The binder covers a patch of helices and loops on a 2Fe-2S ferredoxin-type domain-containing protein from Lacimicrobium. This surface mixes exposed hydrophobic side chains with polar groups, and a 68-residue minibinder meets it with its second and third helices.

Target sequence: MTAIRFIQPDGNAITINAESGVSLMVAAQENDLPGMAAICGGCCSCGTCHVQLPPESAEKVPAPYVGEQQILAQLPTATSGSRLACQVVVTDALENISVQLLEP

Starting binder: DAFRRMLRRWRREVEEMRREASSEALREQAERMEEIIEIAREKGPSSERKMARNFEQNLGMWMILKNQ

Folding the sequences together gives this model.
């Protein structure tokens, strides 16, 4: 199990224990994370999956593949720490990372 | 047996995706979906629901990339 901190748009943080091998999105959905429910109901699945990793956390996560980069480049709110939650696989190396959820 | 049939179906789907992949982005996405299948196999039948969600979300990304 890996502890991951999800920061809501209002700044409220919720820490979940995620199983290795699932994505950040699956981990959040399995724990009924409030912000993730809104993301699942958003306009497009990739846009609703968009999260931001603070620099220290981003350093612990493997770089996005070409396809993910192409999708992120189309999002007007994307930054250097942006990721698609469905593309980040939970590993022990991700212990205590923070994941900033974005407004719908 | 249902779990193993699901994994075999996913493998066939991803093999077809790899044959149809026309870009680096599509080839890499198919490779990620192969990794999901292997993780599901290693975890076993108890992982079916979670890994199915994982697979379906990545299939959605495949569709987005294919339509670009």
């Amino acid at each position: 199990m890996t502890a991951i901190r999800f920061i809501q748009p209002d700044g409220n943080a919720i820490t979940i224990n995620a199983e290795s091998g699932v994505s950040l999105m699956v981990a959040a959905q399995e724990n009924d994370l409030p912000g993730m429910a809104a993301i699942c109901g958003g306009c497009c699945s990739c846009g609703t999956c968009h999260v931001q990793l603070p620099p220290e956390s981003a350093e612990k996560v493997p770089a996005p593949y070409v396809g993910e980069q192409q999708i992120l480049a189309q999002l007007p709110t994307a930054t250097s720490g942006s990721r698609l939650a469905c593309q980040v696989v939970v590993t022990d190396a991700l212990e205590n990372i923070s994941v900033q959820l974005l407004e719908p | 047996d249902a779990f193993r049939r699901m994994l075999r179906r996913w493998r066939r789907e991803v093999e077809e995706m790899r044959r149809e992949a026309s870009s680096e982005a599509l080839r890499e996405q198919a490779e990620r979906m192969e990794e999901i299948i292997e993780i599901a196999r290693e975890k076993g039948p108890s992982s079916e629901r979670k890994m199915a969600r994982n697979f379906e979300q990545n299939l959605g990304m495949w569709m987005i990339l294919k339509n670009q």

All structures and binding effects here are computed, not measured, and may be mistaken. Each mutant is made from and compared with the template, the best design so far. Mutations always refer to the binder.

## Mutant 1: M51A/M61E

M51A/M61E sharply reduces predicted binding. Both positions are in helix 3. M51 only grazes target G21 and V22, whereas M61 lies against target G67, E68, I71, L84 and Q87. The mutant has no reliably modelled placement, so its contacts are unknown. Putting a charge into that partly hydrophobic site is a plausible cause, but the mutations are not tested separately.

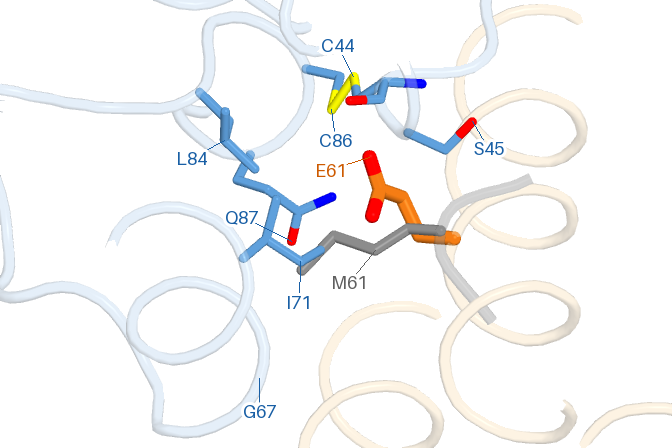
M61E near target G67, I71, L84 and Q87, with the old side chain gray, the new one orange and target residues blue. Each close-up shows one of several predicted models, with close polar atoms joined by dashes; the discussion ignores those that don't recur across predictions.

## Mutant 2: N58F

With N58F, computed binding goes up. In helix 3, N58 hydrogen-bonds to target Q87, while the phenylalanine rests against both Q87 and V89. Binder Q29 replaces binder R32 as a partner for the Q87 side chain, and binder N54 gains contacts with target G21 and V22. The ring probably helps by covering more surface. This mutant becomes the template.

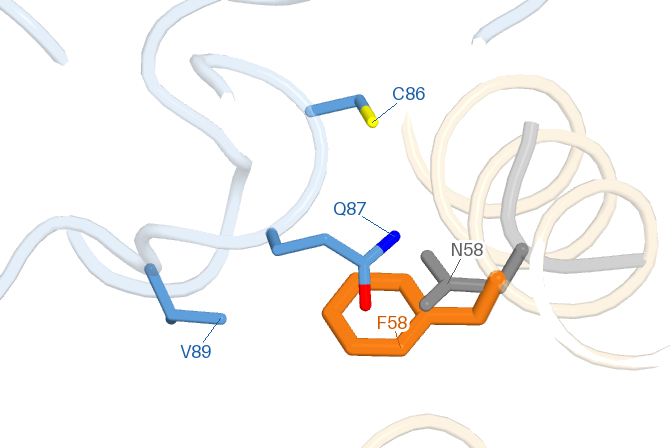
N58F with target C86, Q87 and V89.

## Mutant 3: Q29L

Predicted binding is reduced by Q29L. Leucine at this helix 2 position cannot make the glutamine's hydrogen bond to target Q87 and hardly reaches it. Binder F58 also loses target V89. A polar partner seems to suit Q87 here, and the template keeps Q29.

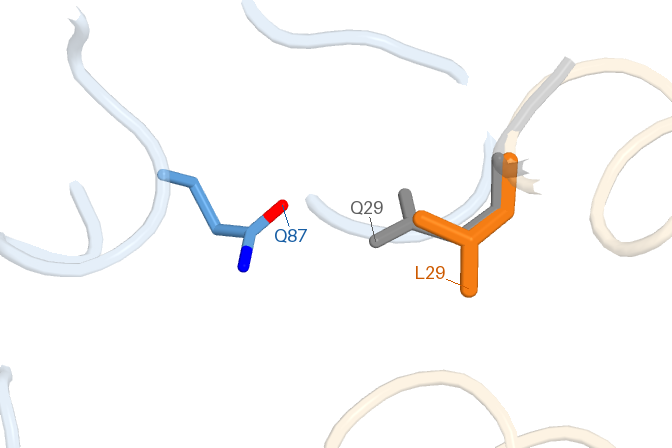
Q29L with target Q87.

## Mutant 4: R49Y

R49Y leaves predicted binding unchanged. The salt bridge from helix 3 to target E30 gives way to a glancing tyrosine contact. Exposed salt bridges often contribute little, because water competes for both charges. The mutation is not kept.

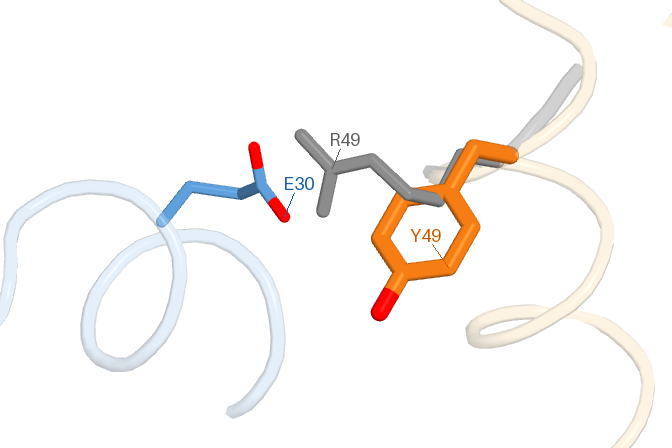
R49Y with target E30.

## Mutant 5: F58L

Computed binding goes down with F58L. Leucine only brushes target C86 and Q87 and misses V89. The contacts that binder Q29 and N54 gained alongside the ring also disappear. Hydrophobicity alone seems insufficient, so the ring's size and flat shape probably matter. F58 stays.

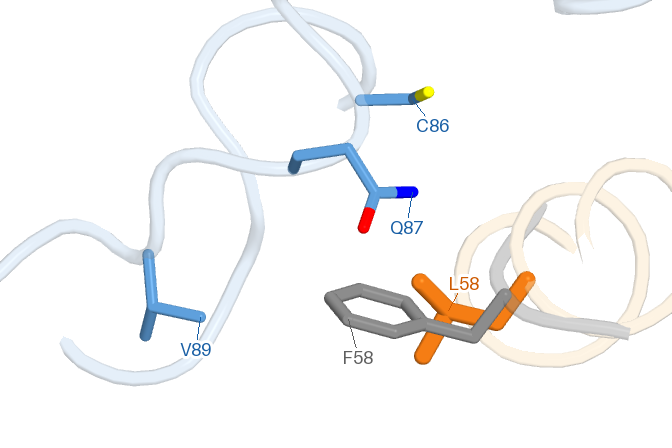
F58L with target C86, Q87 and V89.

## Mutant 6: K50A

For K50A, predicted binding holds steady. This helix 3 lysine forms a salt bridge with target E19 and leans on V26 and E30, whereas alanine retains only the E30 contact. Another charge pair looks dispensable, although the template keeps K50.

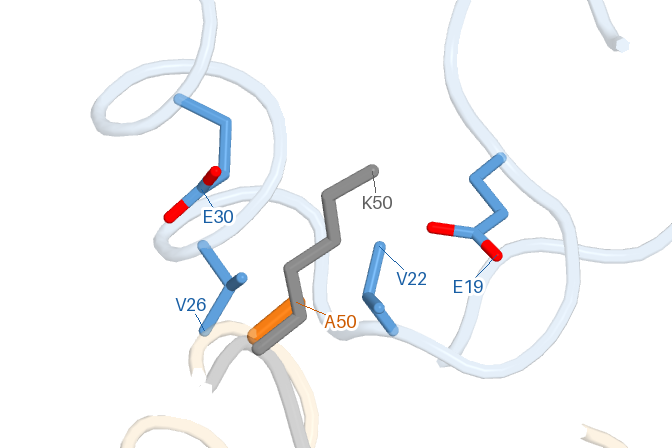
K50A with target E19, V26 and E30.

## Mutant 7: Q57P/F58T

Q57P/F58T sends computed binding far down. Q57 hydrogen-bonds to target S23 and touches M25 and C86, while proline touches G42 and C86. T58 trades the ring's packing for a hydrogen bond to target Q87. Proline may distort helix 3, and losing the ring is probably costly too, but their shares cannot be separated. Neither is kept.

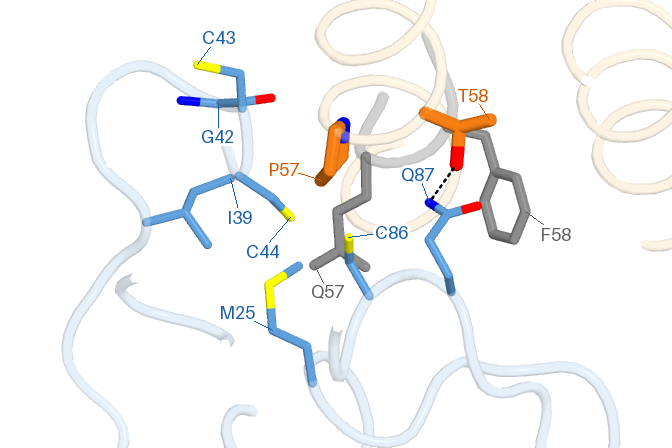
Q57P/F58T with target M25, G42, C86 and Q87.

## Mutant 8: L65F

Predicted binding is greatly reduced with L65F. Near the end of helix 3, leucine sits against target G67 and I71, but phenylalanine touches only G67. Binder I64 also loses I71, and binder A25 loses target V66. The rigid ring probably fits poorly against this target helix and shifts its neighbours. L65 stays.

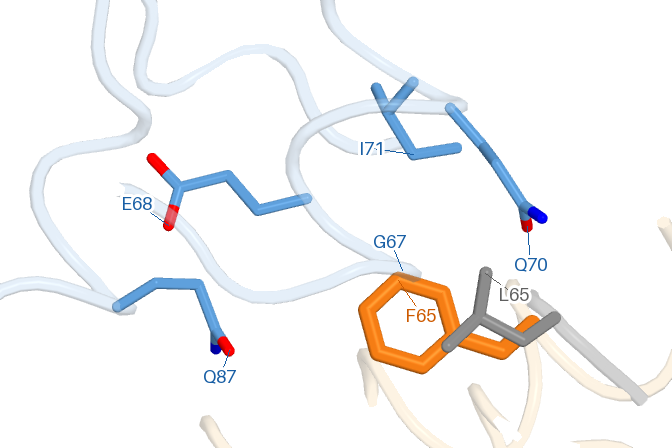
L65F with target G67, Q70 and I71.

## Mutant 9: Q57D/W62Y

Predicted binding is improved by Q57D/W62Y. D57 gives up the glutamine's contacts with target S23 and M25, lies against G42 and C86, and hydrogen-bonds to Q87 through its backbone. Position 62, also in helix 3, has no consistent target contact with either side chain. The shorter residue 57 may fit better, or tyrosine may act through the binder's fold, so neither can take sole credit. Binder F58 loses target V89, suggesting that this contact is optional. Both mutations enter the template.

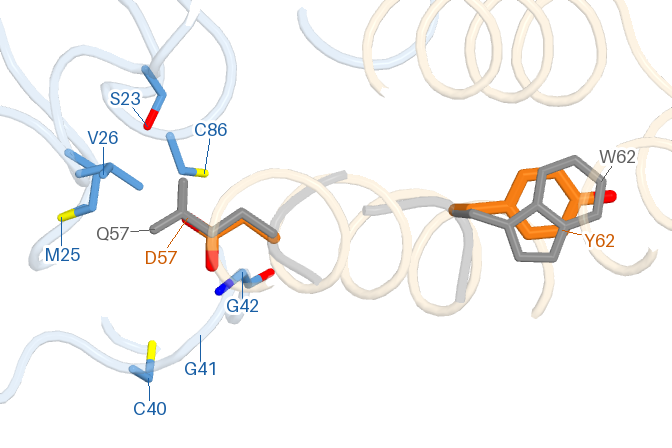
Q57D/W62Y with target S23, M25, G42 and C86.

## Mutant 10: E24S

After E24S, computed binding stays level. The helix 2 glutamate rests on target V66, which serine scarcely reaches. This contact appears to add little, and the template is unaltered.

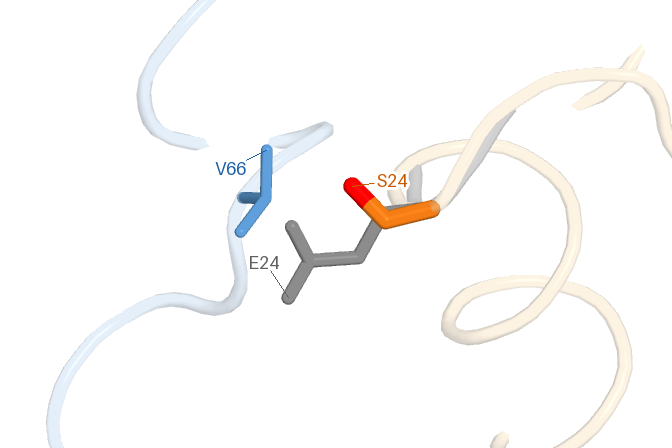
E24S with target V66.

## Mutant 11: R32A

R32A makes no clear difference to predicted binding. In helix 2, arginine lies against target Y65 and hydrogen-bonds to the Q87 backbone. Alanine keeps the Y65 contact and suits a helix, which is apparently enough. The template retains R32.

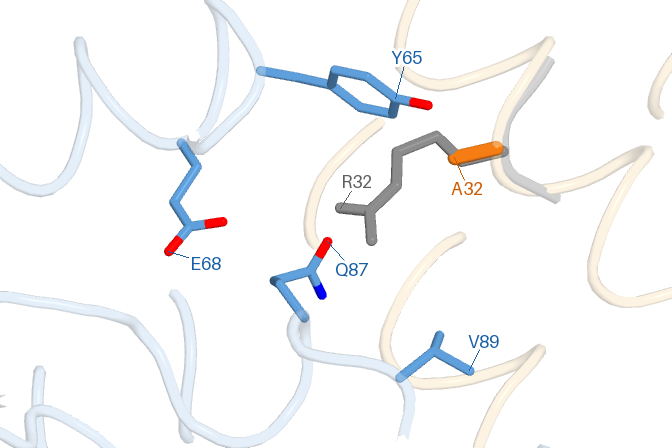
R32A with target Y65 and Q87.

## Mutant 12: L65Y

With L65Y, computed binding goes down steeply. The new tyrosine touches target Y65, V66, G67 and Q70 but loses I71. Binder E24 and E28 lose contacts with the target's Y65–V66 segment, including a backbone hydrogen bond, and binder R32 approaches the like charge of target R83. As with phenylalanine, a ring seems to displace useful contacts. Leucine remains.

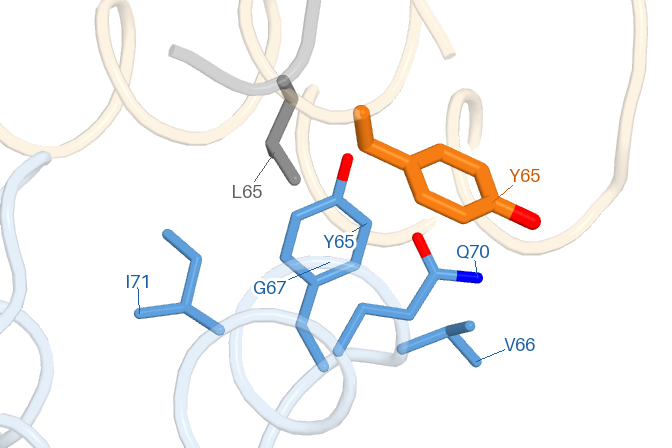
L65Y with target Y65, V66, G67, Q70 and I71.

## Mutant 13: R32T

R32T reduces predicted binding. Like alanine, threonine keeps target Y65 and loses the hydrogen bond to Q87, so that loss is an unlikely explanation. Here, however, binder E28 also slips off target Y65. Threonine's weaker preference for helices may unsettle this stretch, and the mutation is dropped.

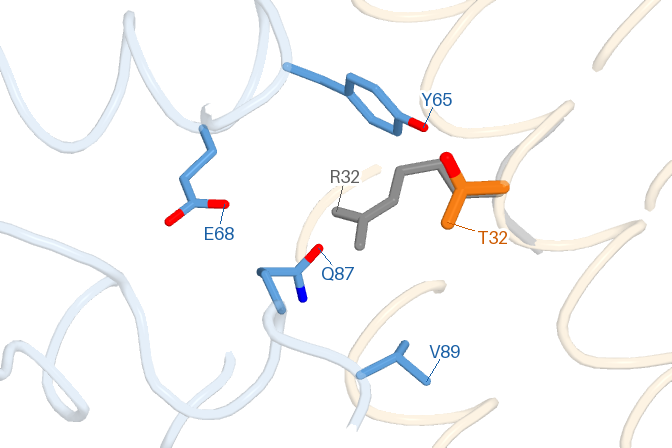
R32T with target Y65 and Q87.

## Mutant 14: R32P

A large fall in computed binding follows R32P. Proline still touches target Y65, but binder E24 loses V66, and binder E28 loses both Y65 and its hydrogen bond to the V66 backbone. Proline lacks the backbone NH that would bond to residue 28 within the helix, so distortion is a likely cause. R32 stays.

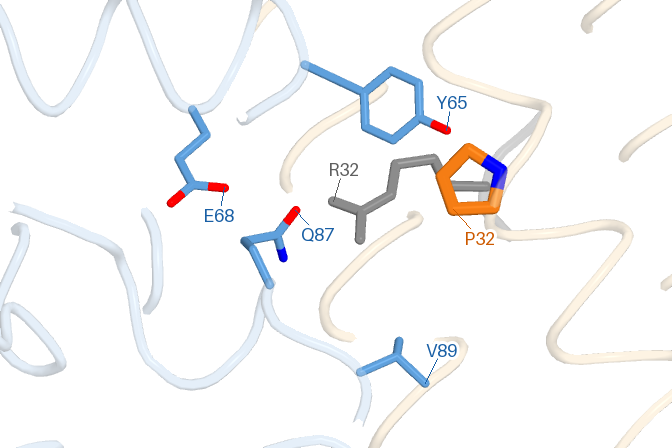
R32P with target Y65 and Q87.

## Mutant 15: N54Q

N54Q improves predicted binding. In helix 3, both amides hydrogen-bond to the backbone of target G21 and S23 and touch V22. Glutamine exchanges a hydrogen bond to the S23 side chain for packing against that residue. Its extra methylene may let it settle more comfortably along this loop. Q54 joins the template.

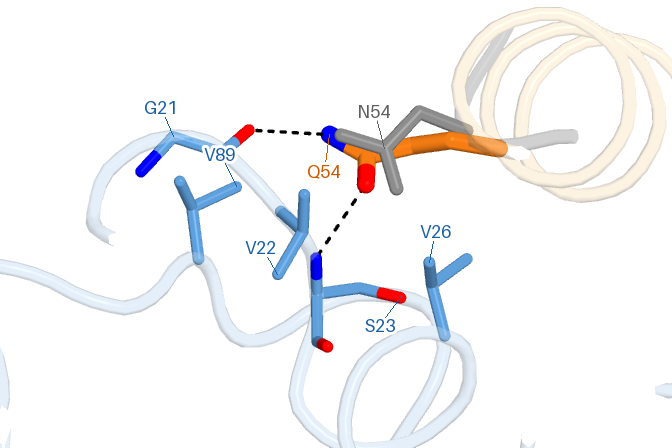
N54Q with target G21, V22 and S23.

## Mutant 16: E24Y

Predicted binding is unchanged with E24Y. Tyrosine rests on target V66 as glutamate does. Small, acidic and aromatic residues all perform similarly here, suggesting a tolerant edge position. The template keeps E24.

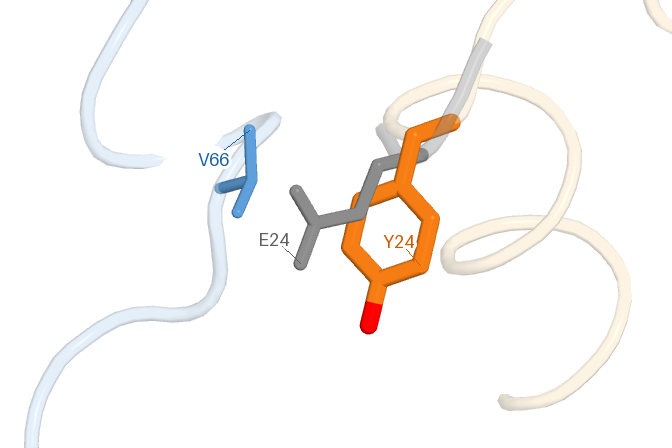
E24Y with target V66.

## Mutant 17: Q54L

Q54L brings computed binding down. Leucine still touches target S23 but loses V22 and cannot hydrogen-bond to the G21 and S23 backbone. Covering polar backbone groups without supplying partners probably explains the cost. Q54 stays.

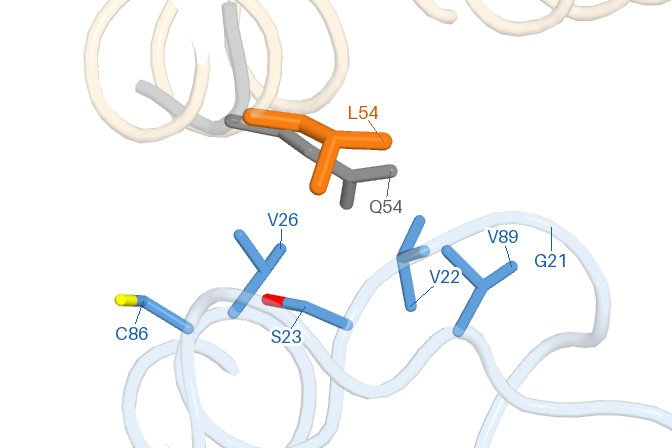
Q54L with target G21, V22 and S23.

## Mutant 18: R32I

With R32I, predicted binding is essentially the same. Isoleucine keeps target Y65 and gives up the Q87 hydrogen bond, while binder E28 holds its contacts. Isoleucine is branched like threonine but more at home in a helix, which supports the idea that helix shape matters most here. The mutation is not adopted.

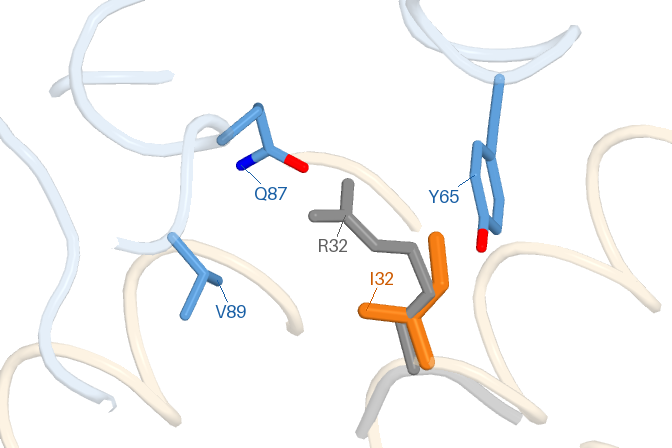
R32I with target Y65, Q87 and V89.

## Mutant 19: E28M/Q54E

Computed binding goes down for E28M/Q54E. In helix 2, M28 keeps target Y65 but loses V66 and its backbone hydrogen bond. E54 still lies along target V22 and S23 and bonds to the S23 backbone, but loses the bond to G21, as expected when a carboxylate replaces an amide donor. Either loss could be responsible, and neither mutation is kept.

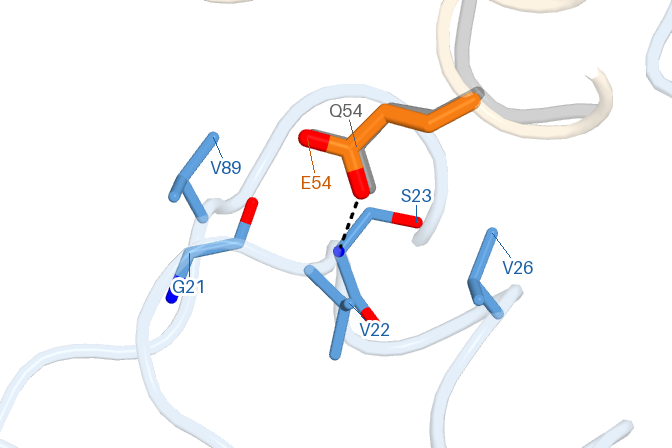
Q54E with target G21, V22 and S23.

## What the target wants

The best design is mutant 15, carrying N54Q/Q57D/F58 substitutions from the start together with W62Y, the phenylalanine coming from N58F. Its predicted binding is much improved over the starting binder, and its interface is modelled with confidence.

Final binder: DAFRRMLRRWRREVEEMRREASSEALREQAERMEEIIEIAREKGPSSERKMARQFEDFLGMYMILKNQ

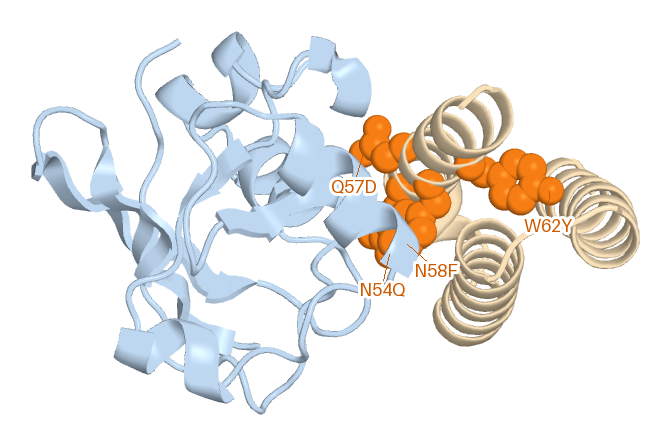
The final complex, with the target pale blue, the binder pale orange and side chains that differ from the start as orange spheres.

On helix 3, the predictions favor glutamine at binder position 54 to bond with the target's G21–S23 backbone, phenylalanine at 58 against target Q87, and leucine at 65 against target G67 and I71. Binder M61 and I64 also cover I71, although neither is tested alone. D57, beside target G42 and C86, is supported only together with Y62.

On helix 2, they favor glutamine at 29 as a partner for target Q87, and an intact helix that holds binder E28 against target Y65 and V66. Binder positions 24, 49 and 50 tolerate the substitutions tried, and 32 accepts arginine, alanine or isoleucine.

The predictions argue against aromatic rings at binder position 65, leucine at 29, 54 or 58, and threonine or proline at 32. Proline at 57 and a charge at 61 are also suspect, though each appears only in a double mutant.